The target was the biotin carboxyl carrier protein subunit of acetyl-CoA carboxylase.

Target sequence: MRFNIQFRGKEYKVEIREEEKEVKIKIGDKEFSFEREKRQSKGFSFEKRDFSKKEILAPISGIISEIFIKEGEVVEKGQKVLTLSAMKMENEIISEWRGMVKKIYVKKGDAVKKDDKLVLLE

Starting minibinder, the first reference: SDYMEEVIERLAEEPDIPDTAAGIAIRIALEFLRKGEDAIFTIEKDADPARNFAVAMRMYRLARERGFDADLDYDENGDLRVTVRKRQ

Structure prediction before any mutation:
């Protein structure tokens, strides 16, 4: 992943590479690395169950272009749930959690603004 | 004169933030905020625009989970931008 970051009027080119056991960071001509923490990268599917309701909100304004899920469906972490058209780009909205779709607040063709509710999971 | 080296030296001091690209970016944002500056990220275009958006969305969500204000938008060049600020 590459990005530019602004700090006190200066711009820095940053590259981050995720590897299995380490993360490498390049800034200008300098490269840094550090070991990934095992606690944060545990790979089992047995995350602690969370009984709170989780809402997928619009991260930007746009038009709902496609919805791939139905109420009552179980979605997985990382699953594409809908697409949002912004700046003539189709942006895939993913679920950050596993859960059952309790409610879908939008339909194809709806205009949404940042932070509008899209999907409720439980 | 290049504060970024100082920022990098402190990144390991935030163990509660994931060691992913989005997590590292947010650790950098935290150091900027500690110095009184907003963090503005412009994601470089690559051959996989969906990957860029997924990472930007994770940055946005992670910043908000940590109690910061954050914005995700496209800039005037069509590049993804994430801004992280202290909550007002």
């Amino acid at each position: 992943m590459r990005f530019n970051i602004q700090f006190r009027g200066k711009e820095y080119k940053v590259e981050i590479r995720e590897e299995e056991k380490e993360v490498k960071i390049k800034i200008g001509d300098k490269e840094f690395s550090f070991e990934r923490e095992k606690r944060q990268s545990k790979g089992f599917s047995f995350e602690k169950r969370d009984f709170s309701k989780k809402e997928i909100l619009a991260p930007i304004s746009g038009i709902i272009s496609e919805i791939f899920i139905k109420e009552g469906e179980v979605v997985e972490k990382g699953q594409k749930v809908l697409t949002l058209s912004a700046m003539k780009m189709e942006n895939e909205i993913i679920s950050e959690w596993r859960g059952m779709v309790k409610k879908i607040y939008v339909k194809k063709g709806d205009a949404v603004k940042k932070d509008d509710k899209l999907v409720l999971l439980e | 004169s290049d504060y970024m080296e100082e920022v990098i030296e402190r990144l390991a001091e935030e163990p509660d933030i994931p060691d992913t690209a989005a997590g590292i970016a947010i650790r950098i944002a935290l150091e900027f905020l500690r110095k009184g500056e907003d963090a503005i990220f412009t994601i470089e275009k690559d051959a996989d625009p969906a990957r860029n958006f997924a990472v930007a969305m994770r940055m946005y969500r992670l910043a908000r989970e940590r109690g910061f204000d954050a914005d995700l938008d496209y800039d005037e060049n069509g590049d993804l931008r994430v801004t992280v600020r202290k909550r007002q």

All structures and binding effects described here were computed, not measured.

## Candidate 1

The binder changes were I8V+E44D+D75S. I8 had touched target I25, I27 and F32, E44 had paired backbones with target R2 and formed a salt bridge with K13, and D75 had grazed target M87. Per the model, binding moved neither up nor down, and the reference stayed. V8 met target F32 and F34, S75 made no stable contact, and D44 kept the pairing without the salt bridge, which appeared dispensable.

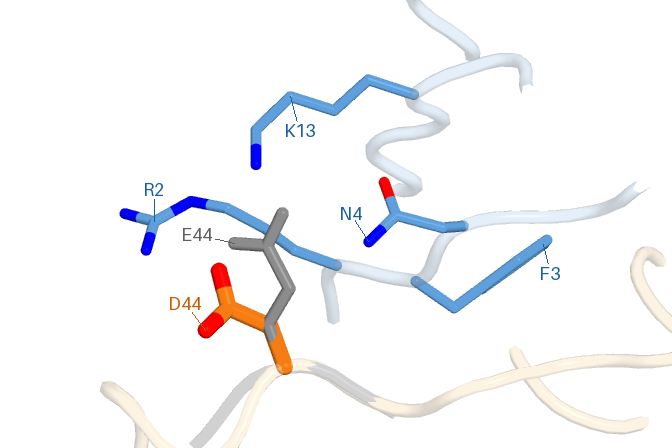
E44D beside target R2, F3, N4 and K13, with the old side chain gray, the new one orange and target residues blue. In every panel, a dashed line is a polar contact in that particular model; some don't hold up in repeat predictions, and the text doesn't count them.

## Candidate 2

In I17L+F53K+R61L, binder I17 had lacked a stable partner, F53 had nestled among target P59, I60 and N91 to I93, and R61 had contacted target L57 and E96. With these changes, predicted binding weakened, and they were dropped. The complex could not be modelled reliably. Placing lysine in F53's largely nonpolar site was a plausible cause, though never tested alone.

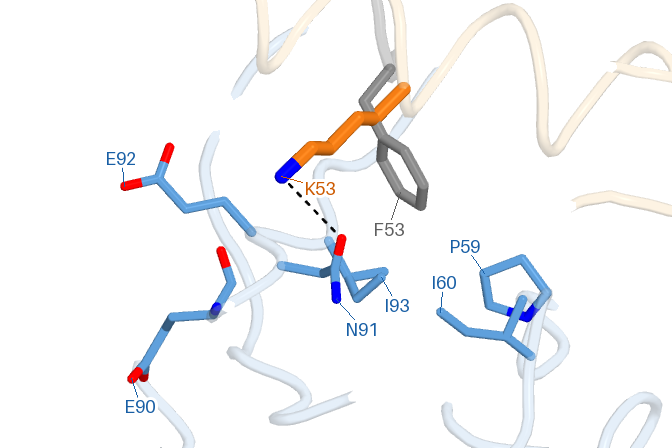
F53K with target P59, I60, N91, E92 and I93.

## Candidate 3

F41K replaced a ring on binder strand 1 that had rested on target F3 and I5. In our screen, it was predicted to weaken binding greatly and was discarded. No dependable binding geometry emerged, probably because a charged side chain suited this hydrophobic patch poorly.

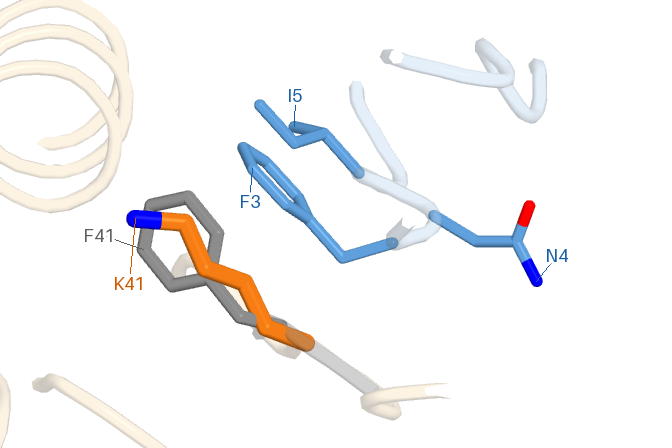
F41K with target F3, N4 and I5.

## Candidate 4

I24V shortened a binder helix 2 residue that had touched target I16, V23 and I25. Modelled binding held level, so the reference stood. Valine still reached I16 and I25, which apparently sufficed.

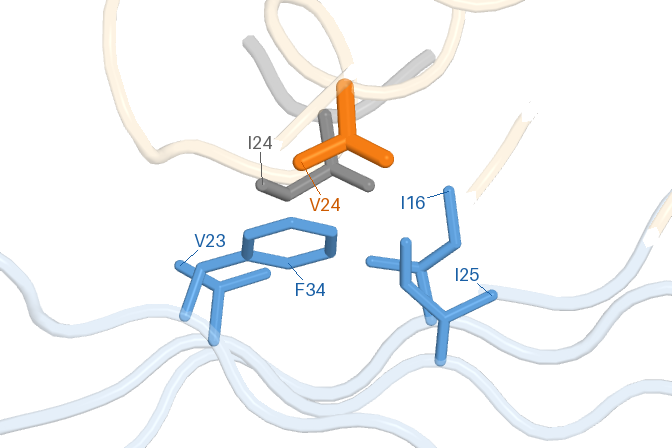
I24V with target I16, V23, I25 and F34.

## Candidate 5

P18S altered the loop between binder helices 1 and 2, where proline had made no lasting target contact. Once it was introduced, predicted binding improved, and this became the reference. Serine only brushed target V23, while binder Y3 moved from target F7 to K30 and F32. The contacts offered no clear explanation for the gain.

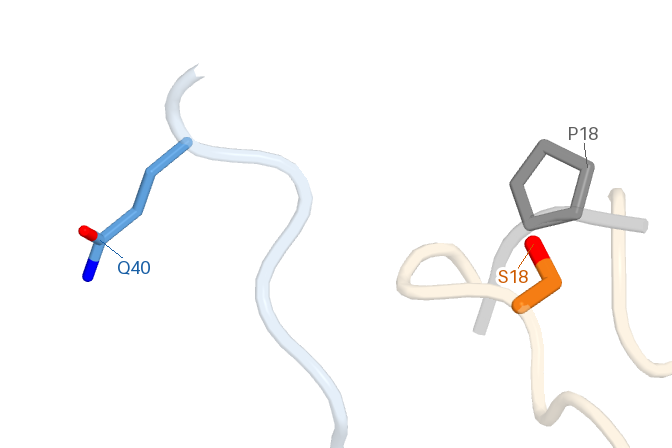
P18S with target Q40.

## Candidate 6

D16N neutralized a binder loop aspartate that had lain near the similarly charged target E37. The screen predicted weaker binding, and D16 was retained. Asparagine found no stable partner, and binder Y3 returned to target F7. Removing repulsion might have been expected to help, so the local contacts left this result unexplained.

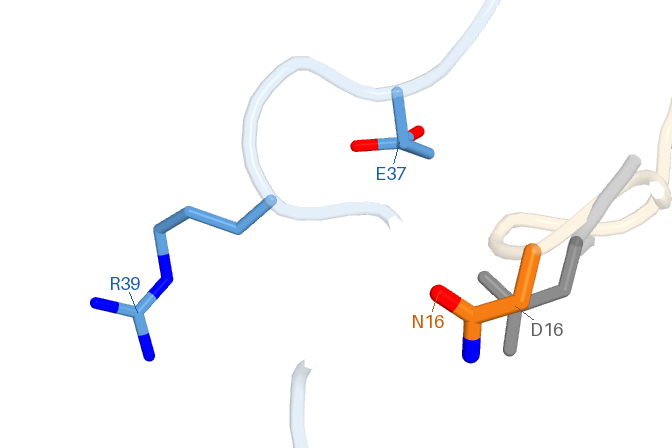
D16N with target E37 and R39.

## Candidate 7

In R10K+L11M+V55A, binder R10 and L11 of helix 1 had touched target F34, R10 had also hydrogen-bonded to the target S33 backbone, and V55 had touched target M1. Computed binding neither rose nor fell, and the reference stayed. The hydrogen bond disappeared and A55 scarcely reached M1, but K10 and M11 still covered F34, perhaps because both remained long side chains.

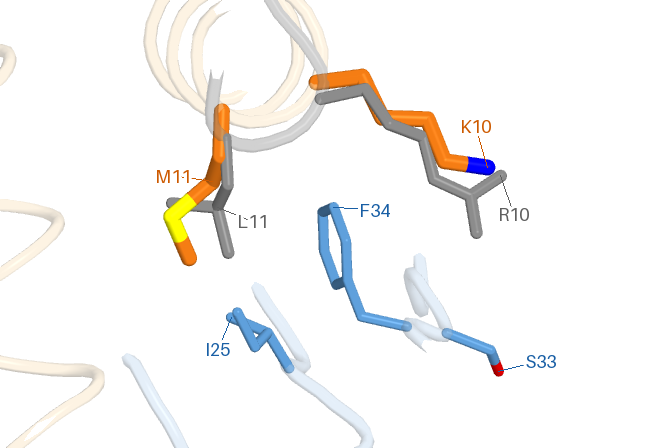
R10K+L11M with target I25, S33 and F34.

## Candidate 8

In Y3L+V7A+Y74M, binder Y3 had contacted target D29, K30 and F32, and V7 target I25, I27 and F32. Y74, on strand 2, had lain against target M87 and M89 and hydrogen-bonded to N91. Together the changes weakened predicted binding and were dropped. L3 touched I27 and K30, A7 only F32, and M74 only M87 and M89. Lost tyrosine hydrogen bonds or thinner packing could each have contributed.

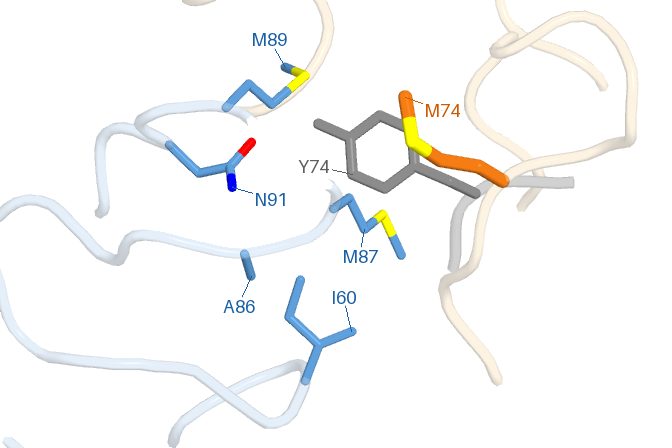
Y74M with target I60, M87, M89 and N91.

## Candidate 9

L72I changed a binder strand 2 residue that had rested on target P59. It was predicted to strengthen binding and was carried into the reference. Isoleucine touched target I60 instead. Binder Y60 gained a hydrogen bond to the target A58 backbone, R61 reached target W97, and D69 formed a salt bridge with target K114. Branching nearer the backbone may have seated this whole face more closely.

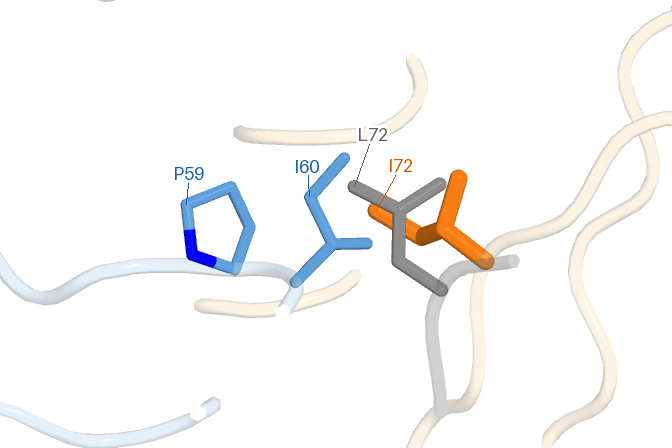
L72I with target P59 and I60.

## Candidate 10

In M4L+T42V+I43A, binder M4 had touched target Y12 and I27, T42 had paired backbones with target N4, and I43 had covered target M1 and F3. Per the model, binding moved downward, and the reference stayed. L4 and V42 preserved their contacts, whereas A43 only skimmed the target strand, making lost bulk there the likeliest, though unproven, cause.

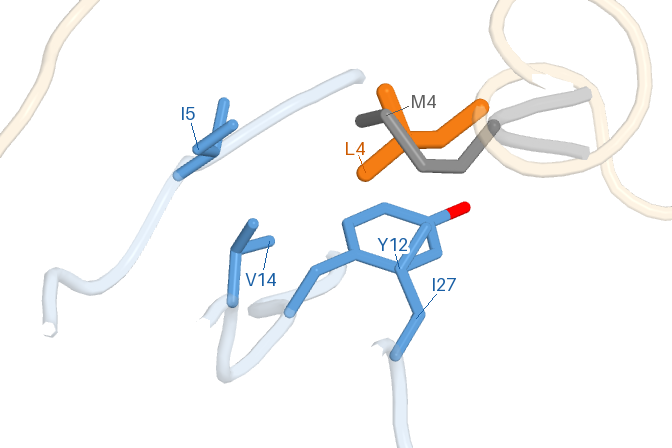
M4L with target I5, Y12, V14 and I27.

## Candidate 11

In A21I+I24Y+M57V, binder A21 had contacted target M1, I16 and E18, I24 target I16, V23 and I25, and M57 target P59, I93 and I94. The changes left predicted binding essentially unchanged and were not kept. I21 added target F3 but lost a backbone hydrogen bond to E18, Y24 added target F34, and V57 retained only P59. Gains and losses may have cancelled.

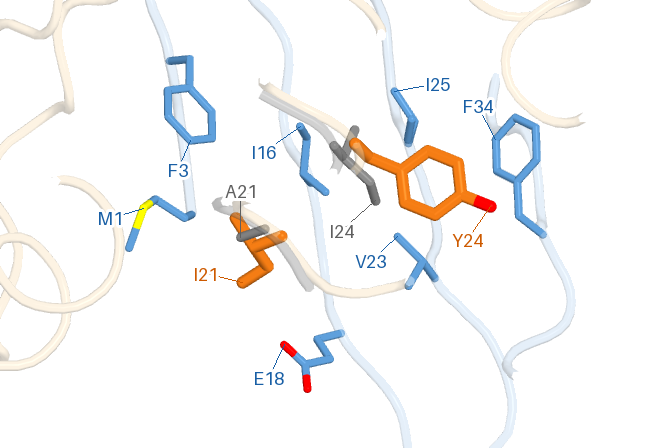
A21I+I24Y with target M1, F3, I16, E18, V23, I25 and F34.

## Candidate 12

A70K enlarged a binder strand 2 residue whose backbone had hydrogen-bonded to target K114. Our screen predicted much weaker binding, so alanine stayed. The bond vanished, as did those from binder Y60 to target A58 and D115. A long, positive side chain beside K114 probably disturbed this polar cluster through crowding or repulsion.

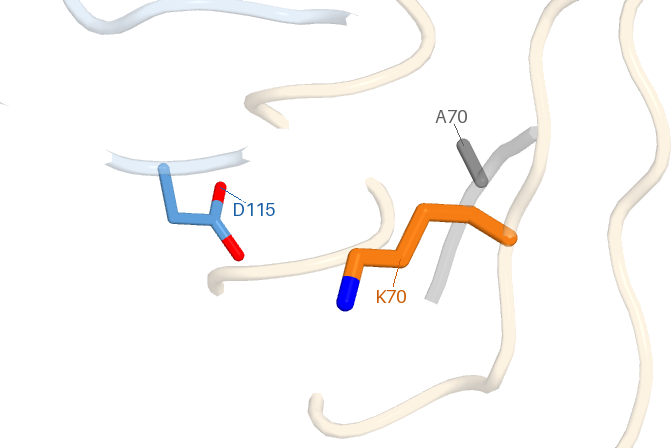
A70K with target D115.

## Candidate 13

F41H exchanged the binder ring lying on target F3 and I5 for a smaller one. Modelled binding fell sharply, and the reference stood. As with lysine, the binder could not be placed reliably, suggesting that the site needed phenylalanine's hydrophobic bulk and that a polar ring was no substitute.

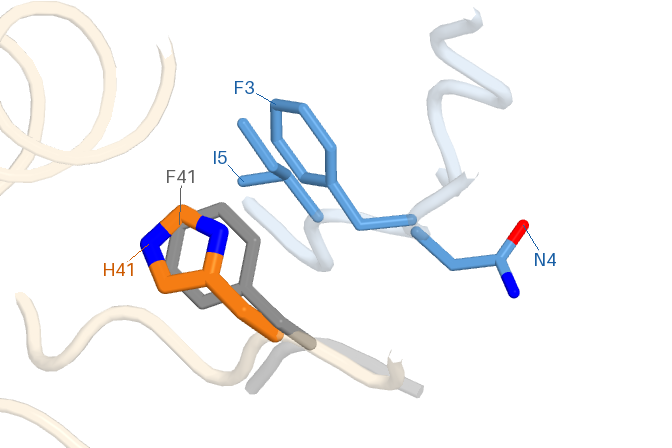
F41H with target F3, N4 and I5.

## Candidate 14

D71R reversed a charge on binder strand 2 that had formed a salt bridge with target K114. When it was introduced, predicted binding weakened, and it was dropped. Arginine held no stable contact, consistent with K114 preferring an acidic neighbor.

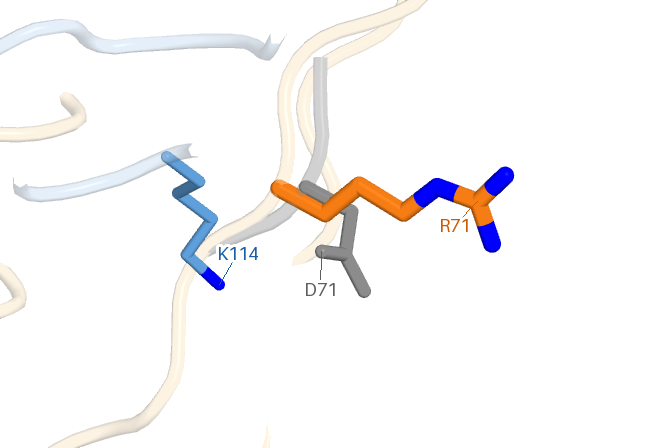
D71R with target K114.

## Candidate 15

In I43T+R51E+M57I, binder I43 had covered target M1 and F3, R51 had grazed target M1, and M57 had touched target P59, I93 and I94. The set was predicted to weaken binding greatly and was discarded. The binder shifted, none of the new residues held a contact, and binder E44 lost its pairing with target R2. Reduced hydrophobic bulk at position 43 would also fit candidate 10, but neither candidate isolated it.

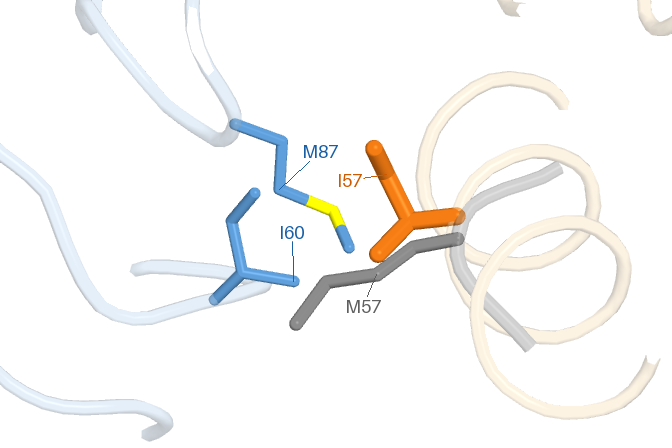
M57I with target I60 and M87, the old binder superimposed on the new pose.

## Candidate 16

I17P+S18P+D19T rewrote the binder loop and restored the original P18. I17 and S18 had lacked stable partners, while D19 had touched target V23 and R36. Per the model, binding moved upward, and this became the reference. Both prolines lay against target F34, and T19 added a backbone hydrogen bond to R36. A stiffer loop may have held these contacts in place, although no single change could be credited.

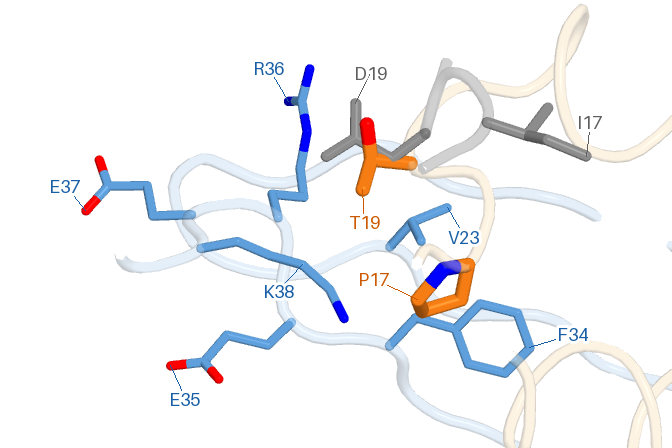
I17P+D19T with target V23, F34 and R36.

## Candidate 17

N52F changed a binder helix 3 residue that had touched target M1. With it in place, predicted binding was greatly weakened, so asparagine stayed. The ring made no lasting contact, and distant binder E5 and E9 lost hold of target F32. Phenylalanine may have been too bulky to fit beside M1.

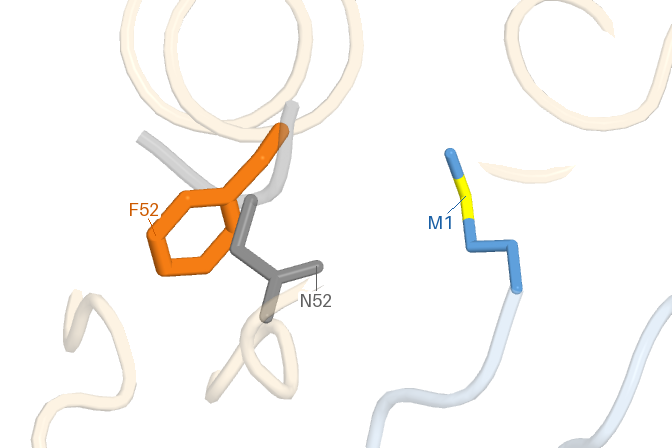
N52F with target M1.

## Candidate 18

In Y3F+F32V+K45R, binder Y3 had touched target F7, binder F32 had touched target I5 and F7, and K45 had lacked a partner. The screen predicted about the same binding, and the reference stayed. R45 remained free, while binder F3 and V32 both reached F7, suggesting that smaller nonpolar residues could cover it.

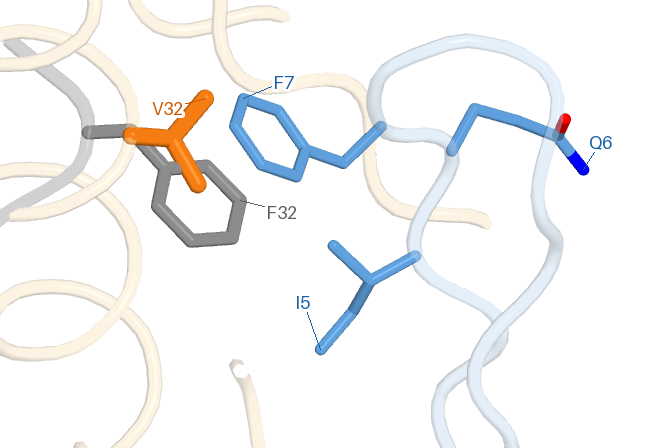
F32V with target I5, Q6 and F7.

## Candidate 19

Y60K replaced a binder helix 3 tyrosine that had lain against target L57, P59 and K114 and hydrogen-bonded to A58 and D115. Computed binding moved downward, and the change was dropped. The binder shifted and lysine held no stable contact, probably because it could not reproduce the ring's packing and brought positive charge near K114.

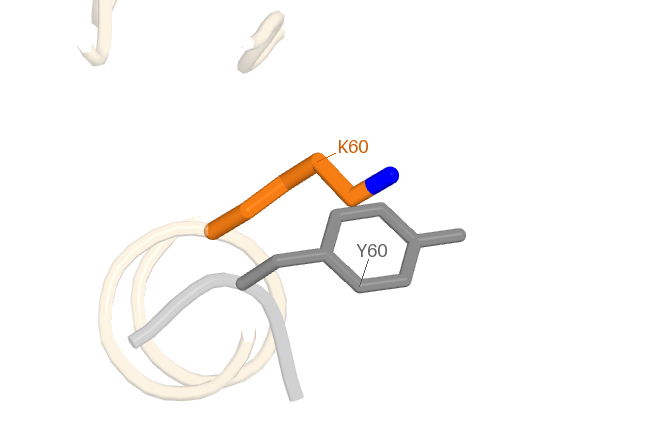
Y60K, with the old binder superimposed on the new pose and no target residue near enough to draw.

## Final design

The best design was candidate 16: SDYMEEVIERLAEEPDPPTTAAGIAIRIALEFLRKGEDAIFTIEKDADPARNFAVAMRMYRLARERGFDADIDYDENGDLRVTVRKRQ

It differed from the start by I17P+D19T+L72I, P18S having been reversed, and was predicted to bind far better, with a confidently modelled interface.

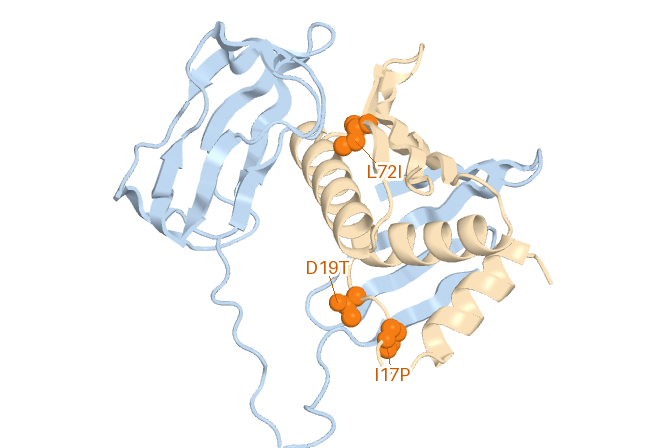
The final complex, with the target pale blue, the binder pale orange and side chains that differ from the start as orange spheres.

## What the predictions favored

The predictions favored a binder strand paired with the backbone of target R2, N4 and Q6, with bulky hydrophobic side chains covering target M1, F3 and I5. Binder F41 was the clearest requirement, while support for I43 came only from combined changes.

Around target P59, I60, K114 and D115, they favored isoleucine at binder position 72, tyrosine at 60, a small residue at 70 and an acid at 71. Binder F53 and Y74 probably contributed aromatic packing, though neither was tested alone. Beside target F34 and R36, the preferred binder loop carried P17, P18 and T19.

Binder positions 8, 11, 24 and 32 appeared to tolerate other hydrophobic side chains. The changes to avoid, by prediction, were polar residues at binder position 41, a bulky ring at 52, asparagine at 16, and positive charge at 60, 70 or 71, all three of which lay near target K114.